# Mutating a minibinder against a spinach jasmonate-induced protein homolog

The target was the jasmonate-induced protein homolog from Spinacia oleracea.

Target sequence: MVQLGEKDKAVLTNKDIKNGGQITAMVVGAIRSSFSQRMRKYKEHSWIGSFMARLPEFINGGDGAVFAHKGSKGAVIYGLEQDASPRPLAWILAWSKPDTLGQPNRVYVEGGTLERILSKGWNEIEEDLDKSGTYSQNYDKESGATITARIQDDSEKVAIIDSTYSINDPGMPWP

Starting minibinder: NDKRKKSKSFNKLLYKLLIKVLIFLFDDDEGDGSTTKVTLEKVIKFFKNFGFDDDFLSKLYKDFFRIVEKRQ

Structure prediction before any mutation:
Amino acid sequence: MVQLGEKDKAVLTNKDIKNGGQITAMVVGAIRSSFSQRMRKYKEHSWIGSFMARLPEFINGGDGAVFAHKGSKGAVIYGLEQDASPRPLAWILAWSKPDTLGQPNRVYVEGGTLERILSKGWNEIEEDLDKSGTYSQNYDKESGATITARIQDDSEKVAIIDSTYSINDPGMPWP
Amino acid sequence: NDKRKKSKSFNKLLYKLLIKVLIFLFDDDEGDGSTTKVTLEKVIKFFKNFGFDDDFLSKLYKDFFRIVEKRQ
């Protein structure tokens, strides 16, 4: 548990391409939460680039957050706090905004239990992202958690990501 | 946990984010600034759909568009 953040940071520093003039792509994104409980940021990752406006450590219940990422590929994981329920949920949001013309923008979402989501490696997430399109939806049948995200499909340098984390069903009763 | 307090916190994050977007667009030196204006309009219009404080978003719109116009 303690070592996961350090490994993720080491991967980020090895892939950080911050040199001027090389990174021309940016995403600006929003996350909305329909849960009454606050969410915690567990992980963030940049395969290429870096966060310019980091997402907050916490998103209060029923609230939202915004972020900006300079570079072509990144991800974030939010989830419920471990003491908030017997089976806390977590969600992956990953994106690709290529700086090369002719390559599509992509977004990937996945939801599940906190334990399963945190155990998923960045290489696995990247593989799923690279197979995704401009819209991604995931419904976790066991928990009723639904995640949707859309990334603009144009070639402009800034693409907008709109994402929503929600629960459809009282399998995890809303208070 | 006042919902109004949460909305104000979100607005503060939005303001900080838009400053970063504006800096990125200015550094990208793509020409006469019309692309910057269009992109900024796109971003602000997107966040208006979140249903947050319209007075804040209007002030934000004016402040950042003034900066964009000044560059031209």
């Amino acid at each position: 548990m303690v070592q996961l953040g350090e490994k993720d940071k080491a991967v980020l520093t090895n892939k950080d391409i911050k040199n001027g003039g090389q990174i021309t792509a940016m995403v600006v994104g929003a996350i909305r939460s329909s849960f009454s409980q606050r969410m915690r940021k567990y992980k963030e990752h940049s395969w290429i680039g870096s966060f310019m406006a980091r997402l907050p450590e916490f998103i209060n219940g029923g609230d939202g957050a915004v972020f900006a990422h300079k570079g072509s590929k990144g991800a974030v994981i939010y989830g419920l706090e471990q003491d908030a329920s017997p089976r806390p949920l977590a969600w992956i949001l990953a994106w690709s905004k290529p700086d090369t013309l002719g390559q599509p923008n992509r977004v990937y979402v996945e939801g599940g239990t906190l334990e399963r989501i945190l155990s998923k490696g960045w290489n696995e997430i990247e593989e799923d992202l690279d197979k995704s399109g401009t819209y991604s939806q995931n419904y976790d049948k066991e928990s009723g958690a639904t995640i949707t995200a859309r990334i603009q499909d144009d070639s402009e340098k800034v693409a907008i990501i709109d994402s929503t984390y929600s629960i459809n069903d009282p399998g995890m009763p809303w208070p | 946990n006042d919902k109004r307090k949460k909305s104000k916190s979100f607005n503060k994050l939005l303001y900080k984010l838009l400053i970063k977007v504006l800096i990125f667009l200015f550094d990208d030196d793509e020409g006469d600034g019309s692309t910057t204006k269009v992109t900024l309009e796109k971003v602000i219009k997107f966040f208006k759909n979140f249903g947050f404080d319209d007075d804040f978003l209007s002030k934000l719109y004016k402040d950042f568009f003034r900066i964009v116009e000044k560059r031209q």

All structures and changes in binding described here were predicted by a model, not measured.

1. The first step mutated Phe46 to Trp and Phe50 to Leu in the binder's second helix. The pair was predicted to be neutral, so the starting design stayed. Both phenylalanines had rested against the target's Ala30. In a shifted pose, Trp46 kept a contact with target Ile160 and reached Arg150 and Gln152, while the smaller Leu50 only grazed target Asp162. The new contacts may have offset the lost ones.

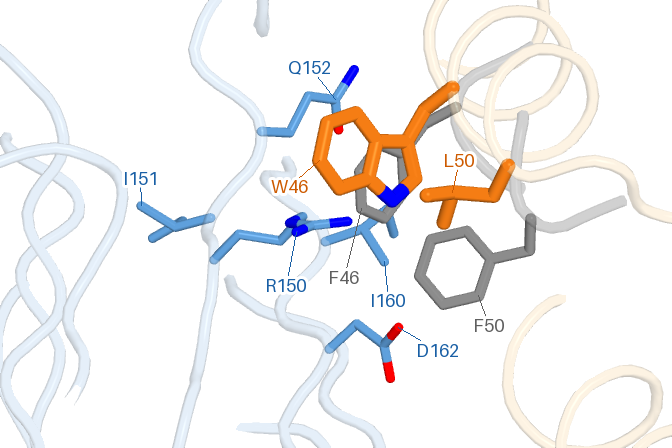
Phe46 to Trp and Phe50 to Leu near target Arg150, Gln152, Ile160 and Asp162, with the old binder laid onto the new pose, old side chains gray, new ones orange and target residues blue. Only one of the repeated predictions is pictured each time, with dashes for its possible hydrogen bonds; a bond that most other predictions lack is treated as absent in the text.

2. Leu17 to Phe and Lys20 to Asn in the first helix came with Lys42 to Tyr and Phe50 to Tyr in the second. Predicted binding was far weaker, and the binder could not be placed reliably. Leu17 had sat among the target's Val28, Val66, Phe67 and Ala68, and Lys42 had formed salt bridges with target Asp154 and Glu156. Crowding the first site or removing the charge from the second could explain the loss.

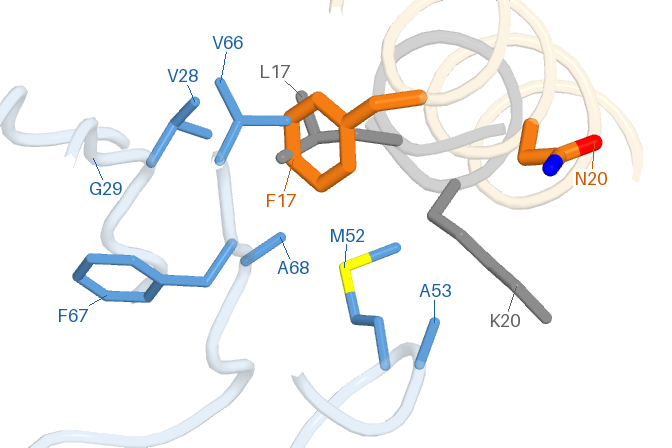
Leu17 to Phe and Lys20 to Asn, with target Val28, Met52, Val66, Phe67 and Ala68.

3. Phe10 to Tyr, Leu13 to Met, Phe24 to Tyr and Leu25 to Gly, all in the first helix, gave a large predicted loss. No dependable pose emerged. Phe10 had lain against target Gly64, Ala65 and Val66, where a hydroxyl might be hard to bury, and glycine tends to destabilize a helix. Neither effect was isolated.

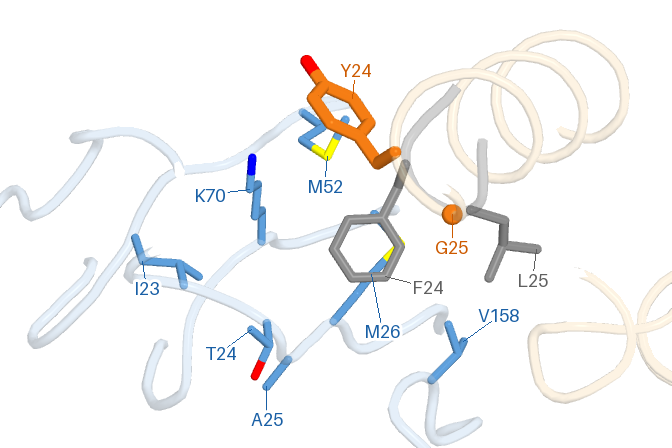
Phe24 to Tyr and Leu25 to Gly, laid onto the earlier pose, near target Met26, Met52, Lys70 and Val158.

4. Phe24 to Tyr alone was predicted to be neutral and was not kept. As the pose shifted, the ring stayed with target Met26 and Lys70, left Thr24, Ala25 and Val158, and met Met52. This tolerance suggests that the previous loss involved the other mutations.

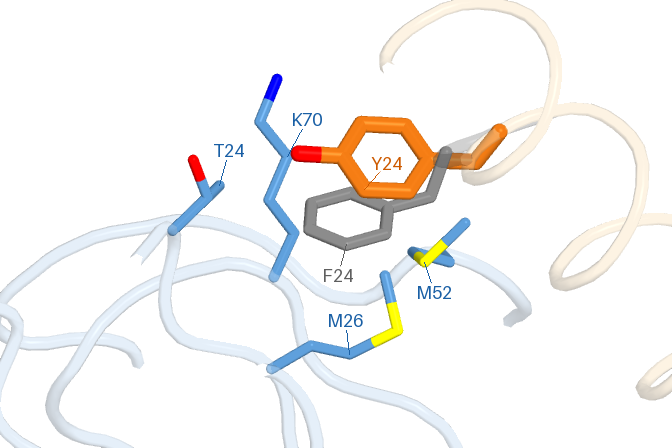
Phe24 to Tyr beside target Thr24, Met26, Met52 and Lys70, with the old binder laid onto the new pose.

5. Lys20 to Ile, in the first helix, left predicted binding about the same, and the starting design remained the best so far. The lysine had leaned on target Met52, and isoleucine touched both Met52 and Ala53. Either side chain offers a hydrocarbon surface, which may be all this contact needed.

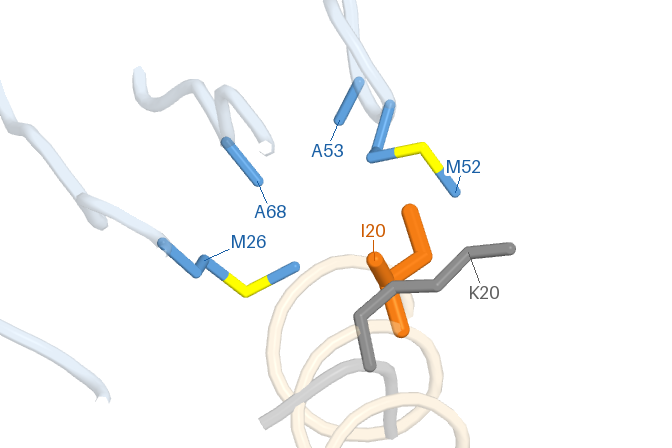
Lys20 to Ile, with target Met26, Met52, Ala53 and Ala68.

6. The second helix received Lys42 to His, Phe46 to Tyr, Phe47 to His and Phe50 to Gln. This variant was expected to be a much weaker binder, and its position on the target was unresolved. The phenylalanines had covered a largely nonpolar surface that included target Val28, Ala30, Val66 and Ile160. Making them all more polar while giving up the charge of Lys42 was probably too much at once.

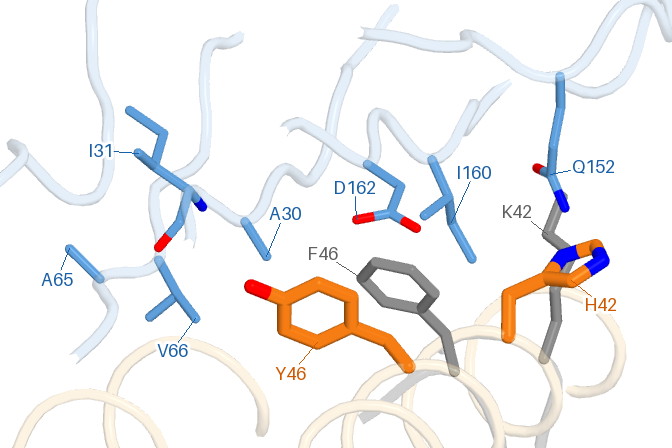
Lys42 to His and Phe46 to Tyr, laid onto the earlier pose, near target Ala30, Gln152, Ile160 and Asp162.

7. Phe47 to Leu, in the second helix, brought a predicted gain and became the best design so far. Phenylalanine had contacted target Val28, Ala30 and Val66, whereas leucine only brushed Ile160. The binder shifted, however, and its first helix made new contacts with that same surface: Phe10 with target Ala30, Leu14 with target Val66 and Leu18 with target Val28. Removing the bulky ring seems to have let neighboring side chains settle in.

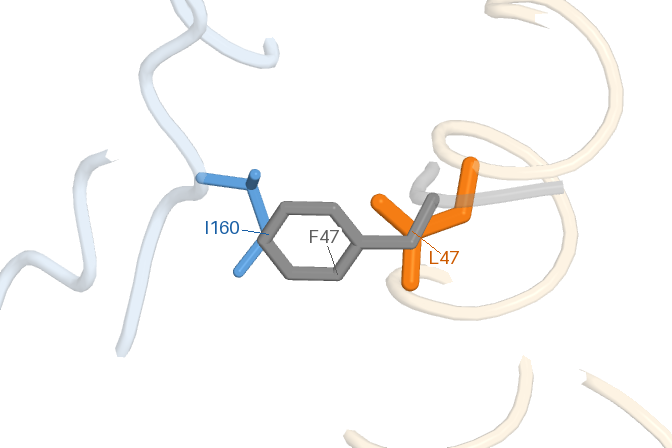
Phe47 to Leu near target Ile160, with the old binder laid onto the new pose.

8. On the Leu47 design, the next step mutated Asp29 to Glu in the loop after the first helix and Thr35 to Tyr in the second helix. Predicted binding was stronger, and both were carried forward. Neither original residue had a lasting contact with the target. Glu29 now reached target Thr13, and Tyr35 lay against target Ala10, Val11 and Thr13. The longer side chains plausibly extended the interface, though their separate contributions are unknown.

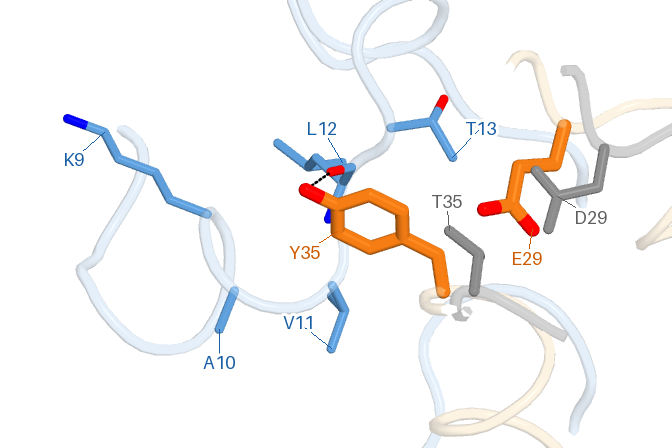
Thr35 to Tyr and Asp29 to Glu, with the target stretch from Lys9 to Thr13.

9. Leu18 to Tyr, in the first helix, was predicted to be strongly deleterious. Tyrosine touched target Val28 as leucine had, but the pose moved. The binder's Phe10 lost target Ala30, its Leu17 lost target Val28, and its Asp28 came close to the like charge of target Asp16. The larger, more polar ring apparently disturbed the fit around it.

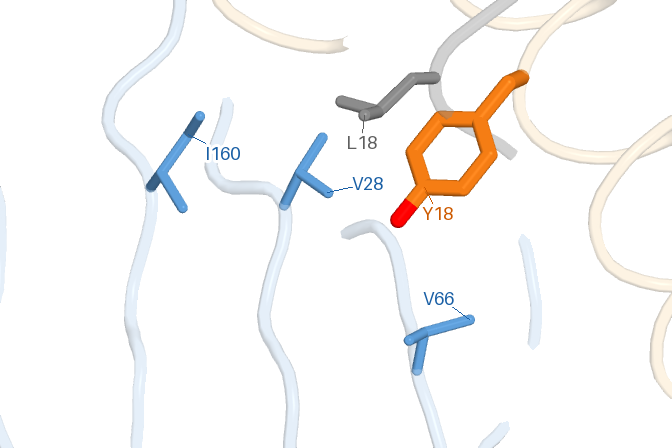
Leu18 to Tyr, with target Val28, Val66 and Ile160.

10. Asp32 to Ser in the loop and Lys42 to Arg in the second helix produced a predicted loss. Position 32 had no persistent target contact either way. Arginine kept lysine's hydrogen bonds to target Gln152 and Asp154 and its salt bridge to Glu156, so the local contacts explain little. Farther off, the binder's Tyr35 traded target Val11 and Thr13 for Glu156, which may have contributed.

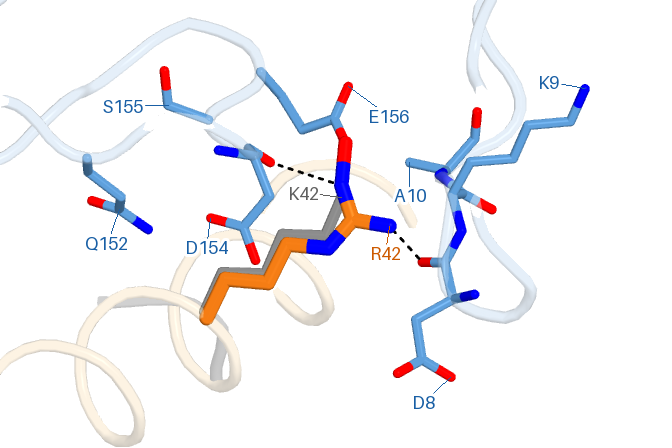
Lys42 to Arg, with target Gln152, Asp154, Ser155 and Glu156.

11. With Leu17 to Lys in the first helix, the design was expected to be a far weaker binder. The model found no convincing placement for it. Leucine had nestled among target Val28, Ala53, Val66, Phe67 and Ala68. Burying a charge there, with no acidic side chain in the patch to balance it, would likely be very costly.

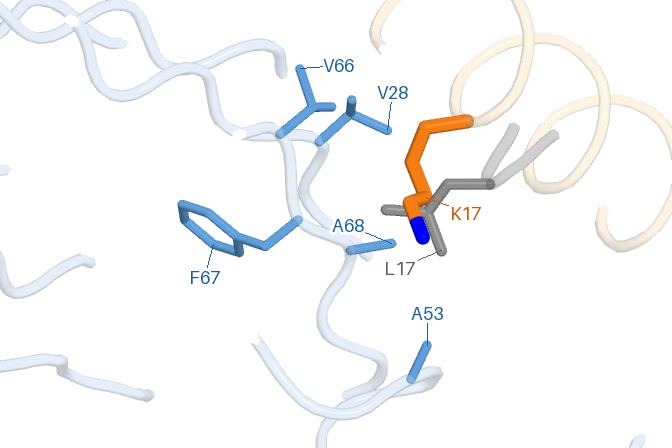
Leu17 to Lys, with target Val28, Ala53, Val66, Phe67 and Ala68.

12. Lys6 to Ala and Phe24 to Asp in the first helix came with Phe46 to His and Phe50 to Tyr in the second. The set was predicted to be beneficial, and all four joined the best design so far. In a shifted pose, Asp24 kept the ring's contacts with target Met26, Met52 and Lys70 and added a salt bridge to Lys70, as did the binder's Asp28. Tyr50 exchanged target Arg150 for Asp162 and Trp174, and His46 retained target Gln152 and Ile160. Ala6 gave up a hydrogen bond to the backbone of target Gly61. The new charge pairing is an appealing explanation, but no single mutation can take the credit.

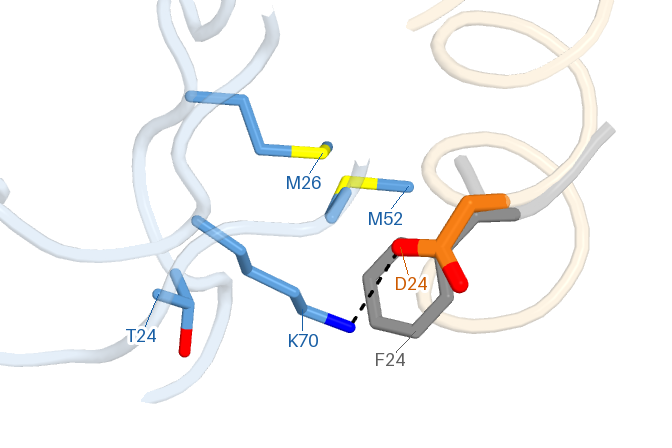
Phe24 to Asp, with target Thr24, Met26, Met52 and Lys70.

13. Gly31 to Glu, in the loop, made little difference to predicted binding and was not kept. Glycine had no regular partner, and glutamate only skimmed target Lys15, Asp16 and Asn19. New contacts between the second helix and target Lys9 and Ala10 brought no evident benefit.

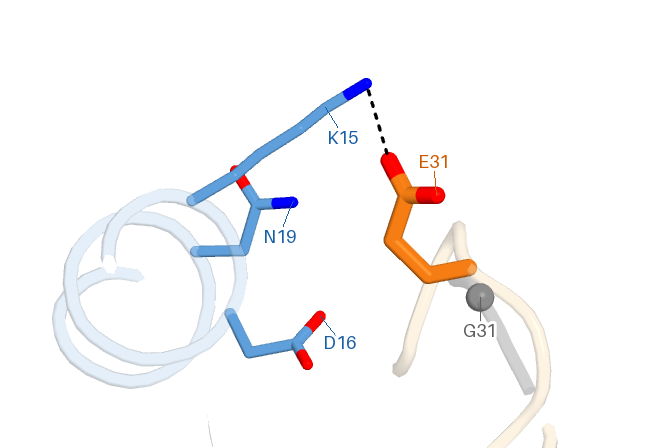
Gly31 to Glu, with target Lys15, Asp16 and Asn19.

14. This step combined Leu18 to Phe in the first helix, Glu29 to Gln and Glu30 to Ile in the loop, and Tyr35 to Leu in the second helix. The result was a large predicted loss, with no trustworthy pose. Beforehand, Glu29 had only grazed target Ile23, Glu30 had no stable contact, and Tyr35 had touched target Asn19. Leu18, against target Val28, is a reasonable suspect because another aromatic ring there fared badly in step 9, though the other mutations cannot be cleared.

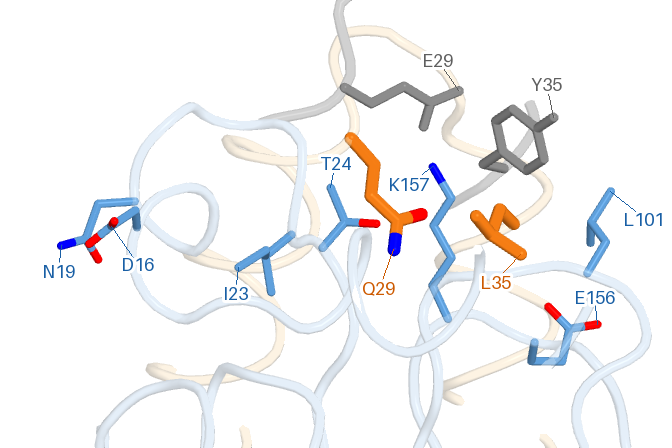
Tyr35 to Leu and Glu29 to Gln, with target Asp16, Asn19, Ile23, Glu156 and Lys157.

15. Val21 to Phe and Leu25 to Tyr in the first helix were paired with Ser34 to Glu and Tyr50 to Ile in the second. Predicted binding was much weaker, and the binder's placement became uncertain. Val21 had fitted among target Met26, Val28, Met52 and Val158, with Leu25 beside target Met26 and Lys157, so rings at both positions may have overfilled the space. Removing the Tyr50 ring from target Asp162 and Trp174 could also have hurt.

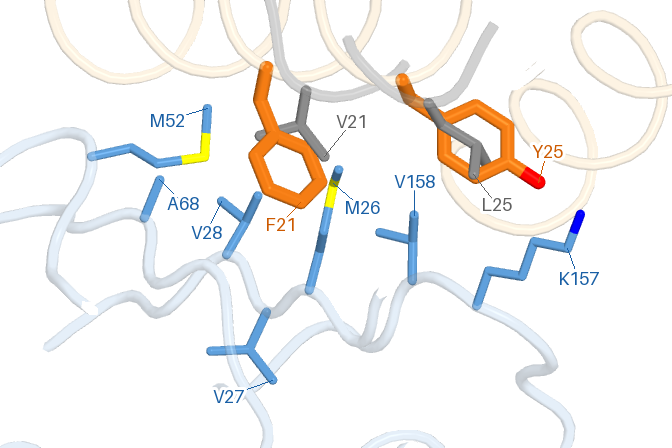
Val21 to Phe and Leu25 to Tyr, with target Met26, Val28, Met52, Lys157 and Val158.

16. Asp54 to Lys, in the third helix, was predicted to be neutral and was not adopted. Neither side chain made sustained contact with the target, which probably explains why reversing the charge mattered so little.

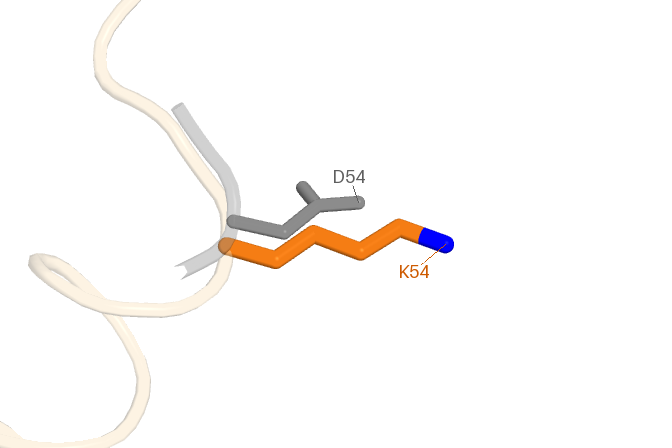
Asp54 to Lys, with no target residue close enough to be drawn.

The best design overall came from step 12 and was expected to be a far stronger binder than the start, with a confidently modelled interface. It carried Lys6 to Ala, Phe24 to Asp, Asp29 to Glu, Thr35 to Tyr, Phe46 to His, Phe47 to Leu and Phe50 to Tyr.

Final sequence: NDKRKASKSFNKLLYKLLIKVLIDLFDDEEGDGSYTKVTLEKVIKHLKNYGFDDDFLSKLYKDFFRIVEKRQ

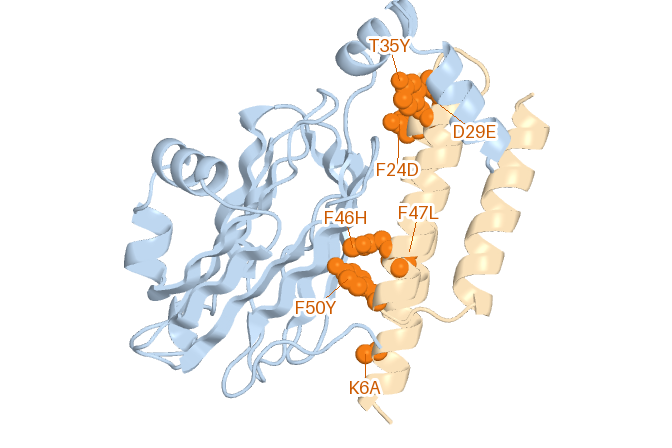
The whole final complex, with the target pale blue, the binder pale orange and side chains that differ from the start as orange spheres.

For this target, the predictions favor a closely fitted nonpolar face on the binder's first helix. Phe10, Leu14, Leu17, Leu18 and Val21 cover the target's strands around Met26, Val28, Ala30, Met52 and Val66, while Val43 on the second helix meets target Val158 and Ile160. Moderately sized aliphatic side chains suit this core: leucine was preferred to lysine at binder position 17, to tyrosine at 18 and to phenylalanine at 47.

Around the core, the predictions favor complementary charges, with binder Asp24 and Asp28 facing target Lys70 and binder Lys42 facing target Asp154 and Glu156. They also support Tyr35 near target Asn19, His46 near target Gln152 and Ile160, and Tyr50 near target Asp162 and Trp174, although these three, like Asp24, arrived alongside other mutations.

The clearest things to avoid are a buried charge at binder position 17 and an aromatic ring at 18. Extra bulk at 21 and 25 and replacement of Lys42 also look risky, but that evidence comes only from combined mutations.